# Mutations in an antibody Fv against a Pseudomonas XRE-family regulator

The target was a Pseudomonas transcriptional regulator containing an XRE-family helix-turn-helix domain.

Target sequence: MKDKGIASEVGAAIAALRKQQRLTQAQVAESINVEKETVSRIETGVISPSLARLRQIADVLGCTPADLFRPGSPDALDQAHKIVELLQGLNENERAMVVRVVGEVAGALRQRPCKEA

Starting Fv, with the heavy (HC) and light (LC) chains each numbered sequentially: VH: DVQLQESGPSLVKPSQTLSLTCSVTGDSVGRRLWSWIRKFPGNRLEYMGYVISTGSTAYNPSLKSRISITRDTSKNQYYLDLNSVTTEDTATYYCANNIFGYWGQGTLVTVSA VL: DIVLTQSPATLSVTPGNSVSLSCRASQSISNLLHWYQQKSHESPRLLIKFANNLESGIPSRFSGSGSGTDFTLSINSVETEDFGMYFCQQSYDDHRTFGGGTKLEIK

Here is the predicted structure of the unmutated complex.
Amino acid sequence: MKDKGIASEVGAAIAALRKQQRLTQAQVAESINVEKETVSRIETGVISPSLARLRQIADVLGCTPADLFRPGSPDALDQAHKIVELLQGLNENERAMVVRVVGEVAGALRQRPCKEA
Amino acid sequence: DVQLQESGPSLVKPSQTLSLTCSVTGDSVGRRLWSWIRKFPGNRLEYMGYVISTGSTAYNPSLKSRISITRDTSKNQYYLDLNSVTTEDTATYYCANNIFGYWGQGTLVTVSA
Amino acid sequence: DIVLTQSPATLSVTPGNSVSLSCRASQSISNLLHWYQQKSHESPRLLIKFANNLESGIPSRFSGSGSGTDFTLSINSVETEDFGMYFCQQSYDDHRTFGGGTKLEIK
């Protein structure tokens, strides 16, 4: 079964943040007193860490626990921030218009022919 | 070898802004969690706040209206600004990283007219 | 705020004896509790992280235990170099509060 989506997503977030922090799996393992293989299995989603374990890992990675549950890819989050910057200086009506236009464009793109399943 | 070193004024007048710099060698301020902590006379430690790799900060609620923690990754430094100081802000100020156990040597700041 | 209450405030001990220092949290903080030593005119020194993980380079006579709300730092066979202040700190929330400290002094 492939019903461990949240474990895989959290594991991927841990791996991405660890690499951004330039930490090895061994360094994380040493800090939280586990074997390197345990960190590897957490990152690949093979095992699910307890909430206590997640807080330990967040401390080691220099992030908040919430950062381990962030939705979407880092690229999508960066693009969202760029959109927020475009909204600066606009009044409420203007921001609503931009949001509506983005929605219309996204909707149109979802309906285009796509080669992928 | 990670080293942290505080620098800034040792004397600040009431109502002014206390500004301190932490210079880091051996690691990047663009990674980890970097904190400011102060020790009052009488051996009481107070956590002031942190900045993390994304630039996000969190502050001690009692200081939130007057504190700012920022960083400059090109200089490998992070900073404390504490506005509107009073004599009660007299303390030894430390910069520190997260749980990896690195602390600066501390700098005493006296707030006095 | 998560309040950490350390007891006793002062602990007098003859070198060679063993001691235990207490840190009690106002709410459960899991194992997100760390211990520091601070000697006069020095910066704090990390001893124990995550309640029981001894920091590299710290003598094995130091150990930590506990979870939830009750935490203990133990020093087996106290040495003269161990006298000073001991603080606990939690990292359960963003405001990473310290305890009030325990002064370990020679009896």

All structures and binding outcomes described here were computed, not measured.

## LC p.Leu32Trp

Predicted affinity after LC p.Leu32Trp was greatly reduced. In CDR-L1, Leu32 had rested against Arg55 and Gln56 on a target helix. The tryptophan variant could not be placed reliably, so crowding by the large indole ring was only an inference. The starting Fv remained the working design.

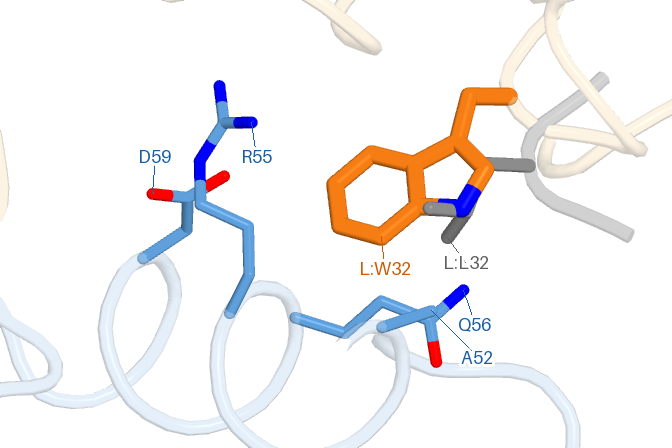
LC p.Leu32Trp, with the old side chain in gray, the new one in orange, and target Ala52, Arg55, Gln56 and Asp59 in blue. Here and below, any dashes link polar atoms that lie close in one sampled model; a bond that most other predictions lack is treated as absent in the text.

## LC p.Phe50Ile

LC p.Phe50Ile seemed strongly unfavorable to predicted binding and was dropped. The CDR-L2 phenylalanine had spanned target Ile32, Gln56, Asp59 and Val60, whereas no dependable complex emerged with isoleucine. Both residues are hydrophobic, which suggested that the ring's reach and flat face mattered.

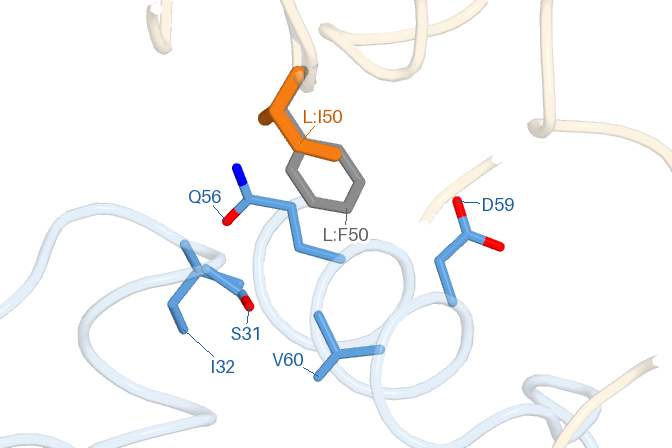
LC p.Phe50Ile overlaid on the earlier pose, with target Ile32, Gln56, Asp59 and Val60.

## HC p.Ser53Ala and LC p.Leu32Phe

Together, HC p.Ser53Ala and LC p.Leu32Phe produced much weaker modelled binding, and neither was kept. Alanine lacked the hydroxyl that had hydrogen-bonded to target Gln21, while phenylalanine enlarged the side chain facing target Arg55 and Gln56. The new contacts were uncertain. The result echoed the tryptophan variant, although either mutation could have been responsible.

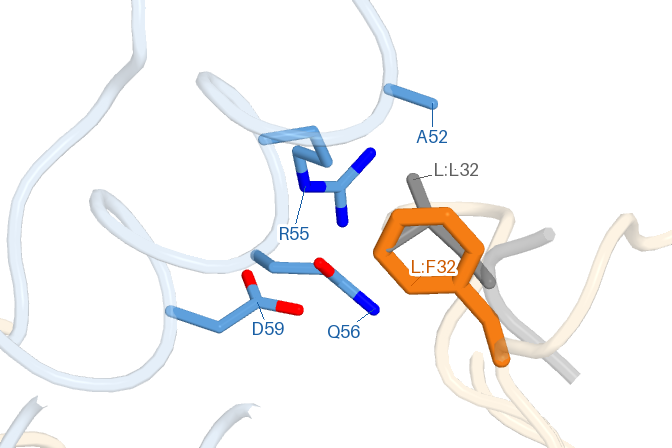
LC p.Leu32Phe beside target Ala52, Arg55, Gln56 and Asp59.

## HC p.Arg31Leu

Following HC p.Arg31Leu, the target was predicted to be bound far worse than by the working design. In CDR-H1, Arg31 had lain against target Gln21 and Arg22 and hydrogen-bonded to the Gln21 backbone. Leucine removed a positive charge close to target Arg22 but gave no convincing pose. Arginine's contacts apparently outweighed any repulsion, and it stayed.

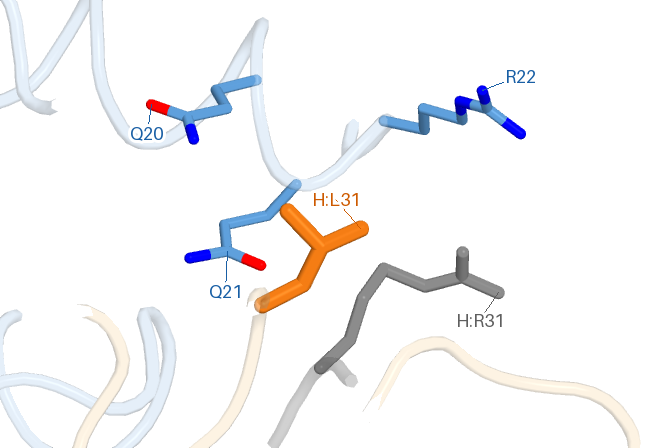
HC p.Arg31Leu beside target Gln20, Gln21 and Arg22.

## LC p.Arg96Tyr

The LC p.Arg96Tyr variant was predicted to bind worse and was set aside. In CDR-L3, Arg96 had formed a salt bridge with target Asp59, which neutral tyrosine cannot reproduce. Losing that charge pair was the likely cost, though the variant's placement was unresolved.

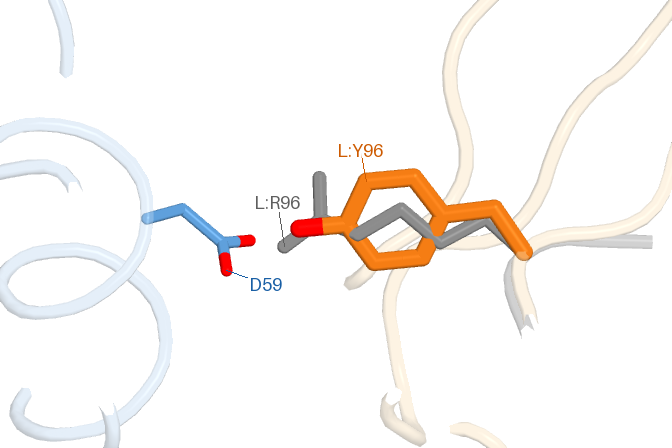
LC p.Arg96Tyr with target Asp59.

## LC p.Leu32Ala and LC p.Tyr92Arg

Computed affinity after LC p.Leu32Ala and LC p.Tyr92Arg fell sharply, and both were discarded. Both original side chains had leaned on target Arg55, which also hydrogen-bonded to the LC Tyr92 backbone. Alanine offered less packing surface and arginine risked charge repulsion, but neither effect was isolated, and no reliable structure was obtained.

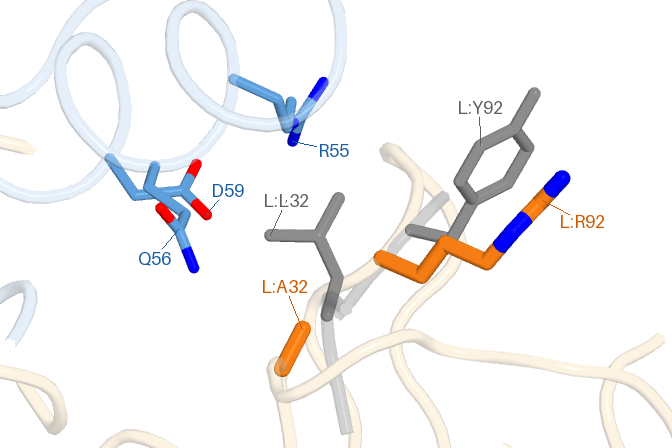
LC p.Leu32Ala and LC p.Tyr92Arg with target Arg55, Gln56 and Asp59.

## LC p.Leu32Ala and LC p.Asp94Trp

Placed in the working design, LC p.Leu32Ala with LC p.Asp94Trp appeared highly unfavorable to modelled binding. LC Asp94 had only grazed target Thr64, and the variant had no well-defined pose. Lost leucine packing against target Arg55 and Gln56 was a possible cause, as was exchanging a small acid for a bulky ring. Neither mutation was retained.

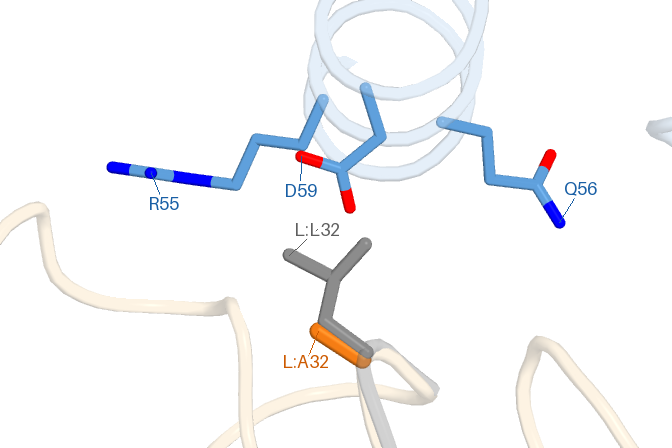
LC p.Leu32Ala overlaid on the earlier pose, with target Arg55, Gln56 and Asp59.

## HC p.Ser53Asn and LC p.Asp93Ser

What HC p.Ser53Asn and LC p.Asp93Ser produced was weaker predicted binding, so the working design stood. HC Ser53 had hydrogen-bonded to target Gln21, while LC Asp93 had made no consistent contact. Asparagine might have altered that bond's geometry, but the new interface was too uncertain to explain the result.

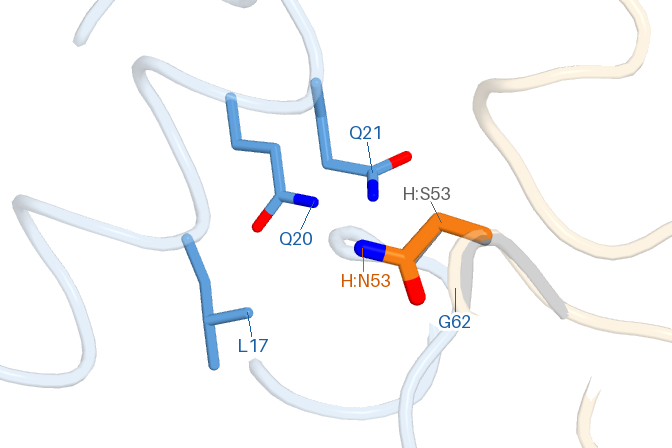
HC p.Ser53Asn superposed on the earlier pose, with target Leu17, Gln20, Gln21 and Gly62.

## HC p.Ser53Arg and LC p.Asn53Asp

Following HC p.Ser53Arg and LC p.Asn53Asp, the target was expected to be bound much less well, and the pair was rejected. LC Asn53 had hydrogen-bonded to the backbone of target Glu30 and Ser31. Aspartate lacks the amide donor and might have been repelled by that glutamate, while the long arginine might have disrupted the HC contact with target Gln21. No trustworthy pose was available to distinguish these explanations.

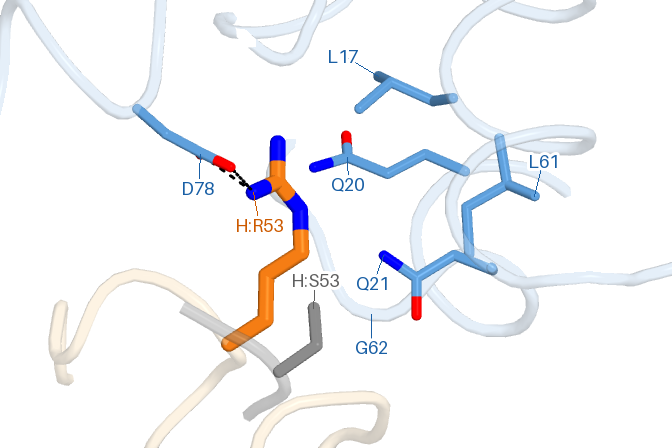
HC p.Ser53Arg with target Leu17, Gln21, Gly62 and Asp78.

## HC p.Phe100Leu

The HC p.Phe100Leu variant bound worse in the predictions and was not adopted. In CDR-H3, Phe100 had made a hydrophobic contact with Leu23 in a target loop. The smaller leucine may have fallen short of it, although the complex could not be modelled with confidence.

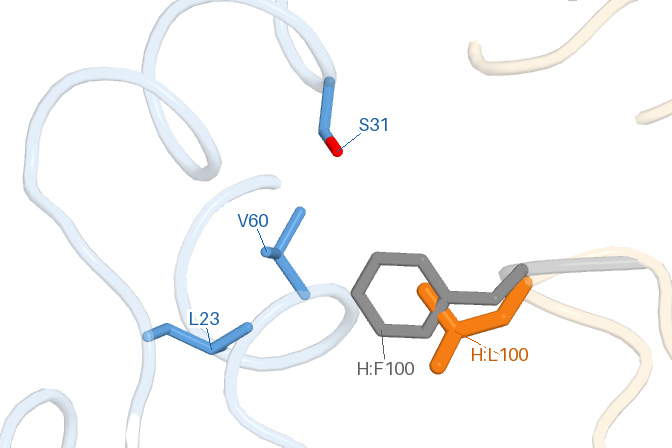
HC p.Phe100Leu overlaid on the earlier pose, with target Leu23, Ser31 and Val60.

## HC p.Leu33Gln and LC p.Tyr92Asn

Predicted affinity after HC p.Leu33Gln and LC p.Tyr92Asn improved, and both entered the working design. HC Leu33 had sat against target Gly62, whereas glutamine only brushed target Asp59 and Gly62. LC Asn92 kept a marginal contact with target Arg55, without tyrosine's packing or backbone hydrogen bond.

The pose also shifted. HC Ser53 gained hydrogen bonds to the target Gly62 backbone through both its backbone and its side chain. Meanwhile, LC Phe50 lost contact with target Asp59 and Val60, and LC Ser91 lost its bond to that aspartate. The benefit plausibly came from this repositioning and could not be assigned to either mutation alone.

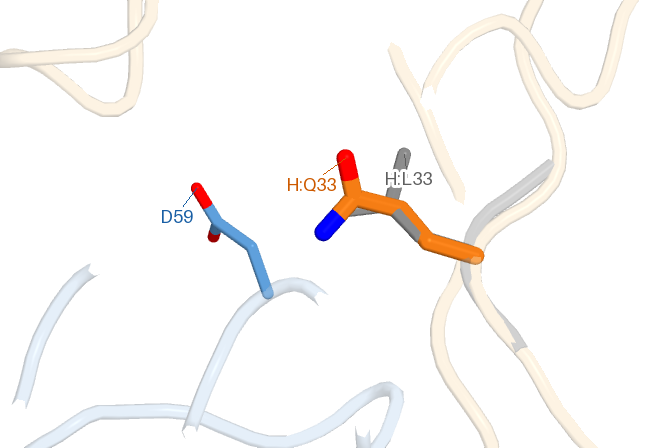
HC p.Leu33Gln near target Asp59, with the earlier binder overlaid on the new pose.

## HC p.Ser53Phe and HC p.Gly55Asn

HC p.Ser53Phe with HC p.Gly55Asn seemed favorable to computed binding, and both were carried forward. In place of serine's hydrogen bonds to target Gly62, the CDR-H2 ring nestled against target Leu17, Gln21, Gly62 and Cys63, bridging a helix and a loop. HC Asn55, like the glycine before it, showed no stable contact in this model.

Elsewhere, LC Phe50 regained target Val60 and LC Ser91 its bond to target Asp59, while HC Ile52 lost its packing against target Gly62. Burial of the new ring was an attractive explanation, but it was never tested alone.

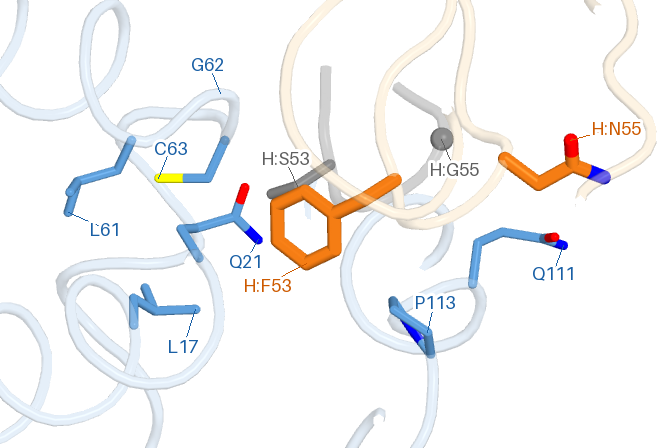
HC p.Ser53Phe and HC p.Gly55Asn with target residues including Leu17, Gln21, Gly62 and Cys63.

## LC p.Ser91Val

LC p.Ser91Val produced much tighter predicted binding and joined the working design. Valine preserved this position's backbone hydrogen bond to target Arg55 but gave up serine's bond to target Asp59, and LC Phe50 again lost target Val60. These contacts did not explain the gain. Possibly the branched side chain steadied CDR-L3, or avoided the cost of removing water from a hydroxyl.

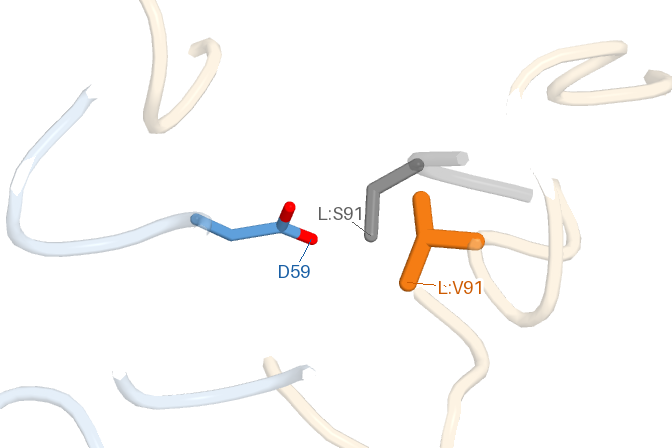
LC p.Ser91Val with target Asp59.

## HC p.Thr54Leu and LC p.Phe50Tyr

Following HC p.Thr54Leu and LC p.Phe50Tyr, the target was predicted to be bound far worse, and neither was kept. HC Thr54 had skimmed target His81, whereas leucine lay against both target Asp78 and His81. LC Tyr50 held on to target Ile32 and Gln56 but lost Ser31. HC Ile99 gained contact with target Asp59, and the LC Val91 backbone lost its bond to target Arg55. The added packing perhaps failed to offset the disturbed LC contacts.

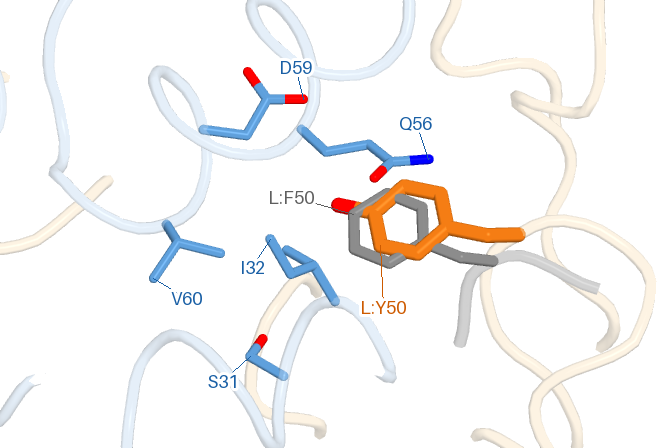
LC p.Phe50Tyr with target Ser31, Ile32, Gln56, Asp59 and Val60.

## LC p.Val91Gln and LC p.Arg96Glu

The variant carrying LC p.Val91Gln and LC p.Arg96Glu was modelled as binding much worse and was discarded. The LC Val91 backbone had bonded to target Arg55, and LC Arg96 had paired with target Asp59 despite lying near that same arginine. Charge reversal plausibly turned the salt bridge into repulsion. The pose was indeterminate, however, and the longer, polar glutamine could also have contributed.

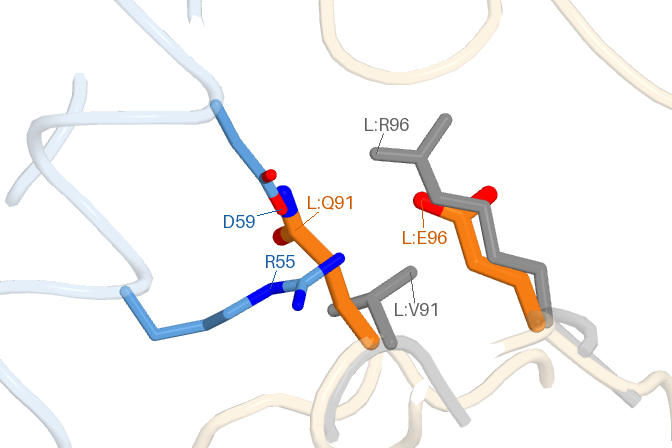
LC p.Val91Gln and LC p.Arg96Glu superposed on the earlier pose, with target Arg55 and Asp59.

## LC p.Asn92Ile

Modelled affinity after LC p.Asn92Ile was greatly reduced, so asparagine stayed. Both residues made only glancing contact with target Arg55, leaving the loss unexplained by the interface. A beta-branched, nonpolar residue may have suited the loop's conformation or solvent exposure poorly.

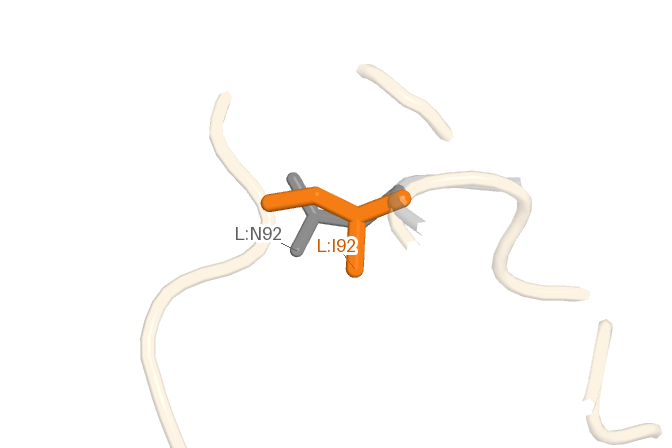
LC p.Asn92Ile, with no target residue near enough to be drawn.

## HC p.Ile52Thr

HC p.Ile52Thr appeared unfavorable to predicted binding and was left out. Isoleucine had lightly touched target Gly62, Cys63, Thr64 and Asp67, and threonine settled more closely on the first two. The backbones of HC Phe53 and Thr54 gained hydrogen bonds to the target's Gly62 backbone and His81, respectively.

However, the HC Arg32 backbone lost its bond to target Gln21, HC Phe53 lost target Gln20, and the LC Val91 backbone lost its bond to target Arg55. A closer local fit seemingly came at the expense of the wider interface.

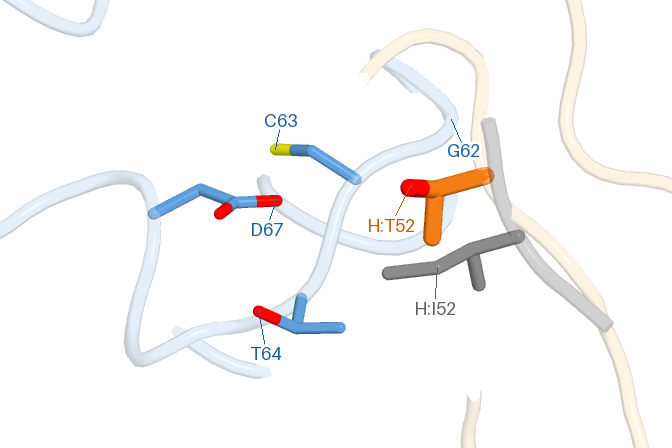
HC p.Ile52Thr with target Gly62, Cys63, Thr64 and Asp67.

## LC p.Phe50Tyr and LC p.Asp93Glu

What LC p.Phe50Tyr and LC p.Asp93Glu produced was weaker computed binding, leaving the working design unchanged. Tyrosine again kept target Ile32 and Gln56 while losing Ser31, and HC Phe53 lost target Gln20. Either acid at LC position 93 scarcely reached target Arg55. Its presence in both disfavored pairs cast suspicion on tyrosine's extra hydroxyl, although no variant isolated it.

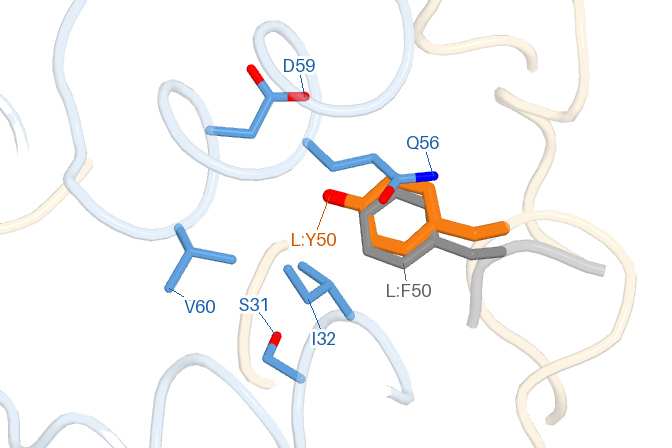
LC p.Phe50Tyr beside target Ser31, Ile32, Gln56, Asp59 and Val60.

## The final design

The best design overall combined HC p.Leu33Gln, p.Ser53Phe and p.Gly55Asn with LC p.Ser91Val and p.Tyr92Asn. It was predicted to bind far better than the starting Fv, with a confidently modelled interface.

Final sequence: VH: DVQLQESGPSLVKPSQTLSLTCSVTGDSVGRRQWSWIRKFPGNRLEYMGYVIFTNSTAYNPSLKSRISITRDTSKNQYYLDLNSVTTEDTATYYCANNIFGYWGQGTLVTVSA VL: DIVLTQSPATLSVTPGNSVSLSCRASQSISNLLHWYQQKSHESPRLLIKFANNLESGIPSRFSGSGSGTDFTLSINSVETEDFGMYFCQQVNDDHRTFGGGTKLEIK

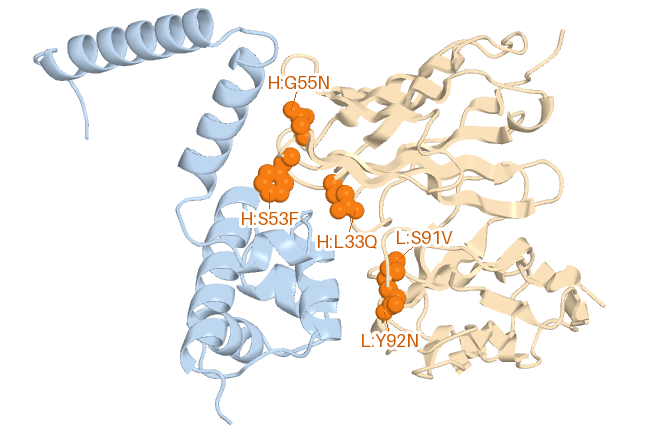
The whole final complex, with the target in pale blue, the binder in pale orange, and side chains that differ from the start as orange spheres.

## What the predictions favored

On the HC side, the predictions favored a long, polar arginine at position 31 against target Gln21 and Arg22, with HC Arg32 hydrogen-bonding to that glutamine. An aromatic HC Phe53 covered target Leu17, Gln20, Gln21, Gly62 and Cys63. It arrived together with HC Asn55, which bonded to target Glu85 in the final model. In CDR-H3, Asn98 bonded to the backbone of target Asp59 and Val60, and phenylalanine was preferred to leucine at HC position 100 in the starting Fv.

On the LC side, they favored a medium-sized aliphatic Leu32 against target Arg55 and Gln56, a plain aromatic Phe50 over target Ser31, Ile32 and Gln56, and a positive Arg96 opposite target Asp59. Small, nonpolar LC Val91 gave the only gain traceable to one mutation, and polar asparagine was strongly preferred to isoleucine next to it. LC Asn53 bonded to the target backbone, while LC Lys49 and Asp94 formed salt bridges with target Glu30 and Arg55, respectively.

The predictions argued against replacing HC Arg31 with leucine, losing the LC Arg96 charge, putting tryptophan at LC position 32, or removing the LC Phe50 ring. Alanine or phenylalanine at LC position 32, tyrosine at 50 and aspartate at 53 were disfavored only in combinations. Added local contacts did not ensure better predicted binding, particularly when the LC Val91 backbone lost its bond to target Arg55.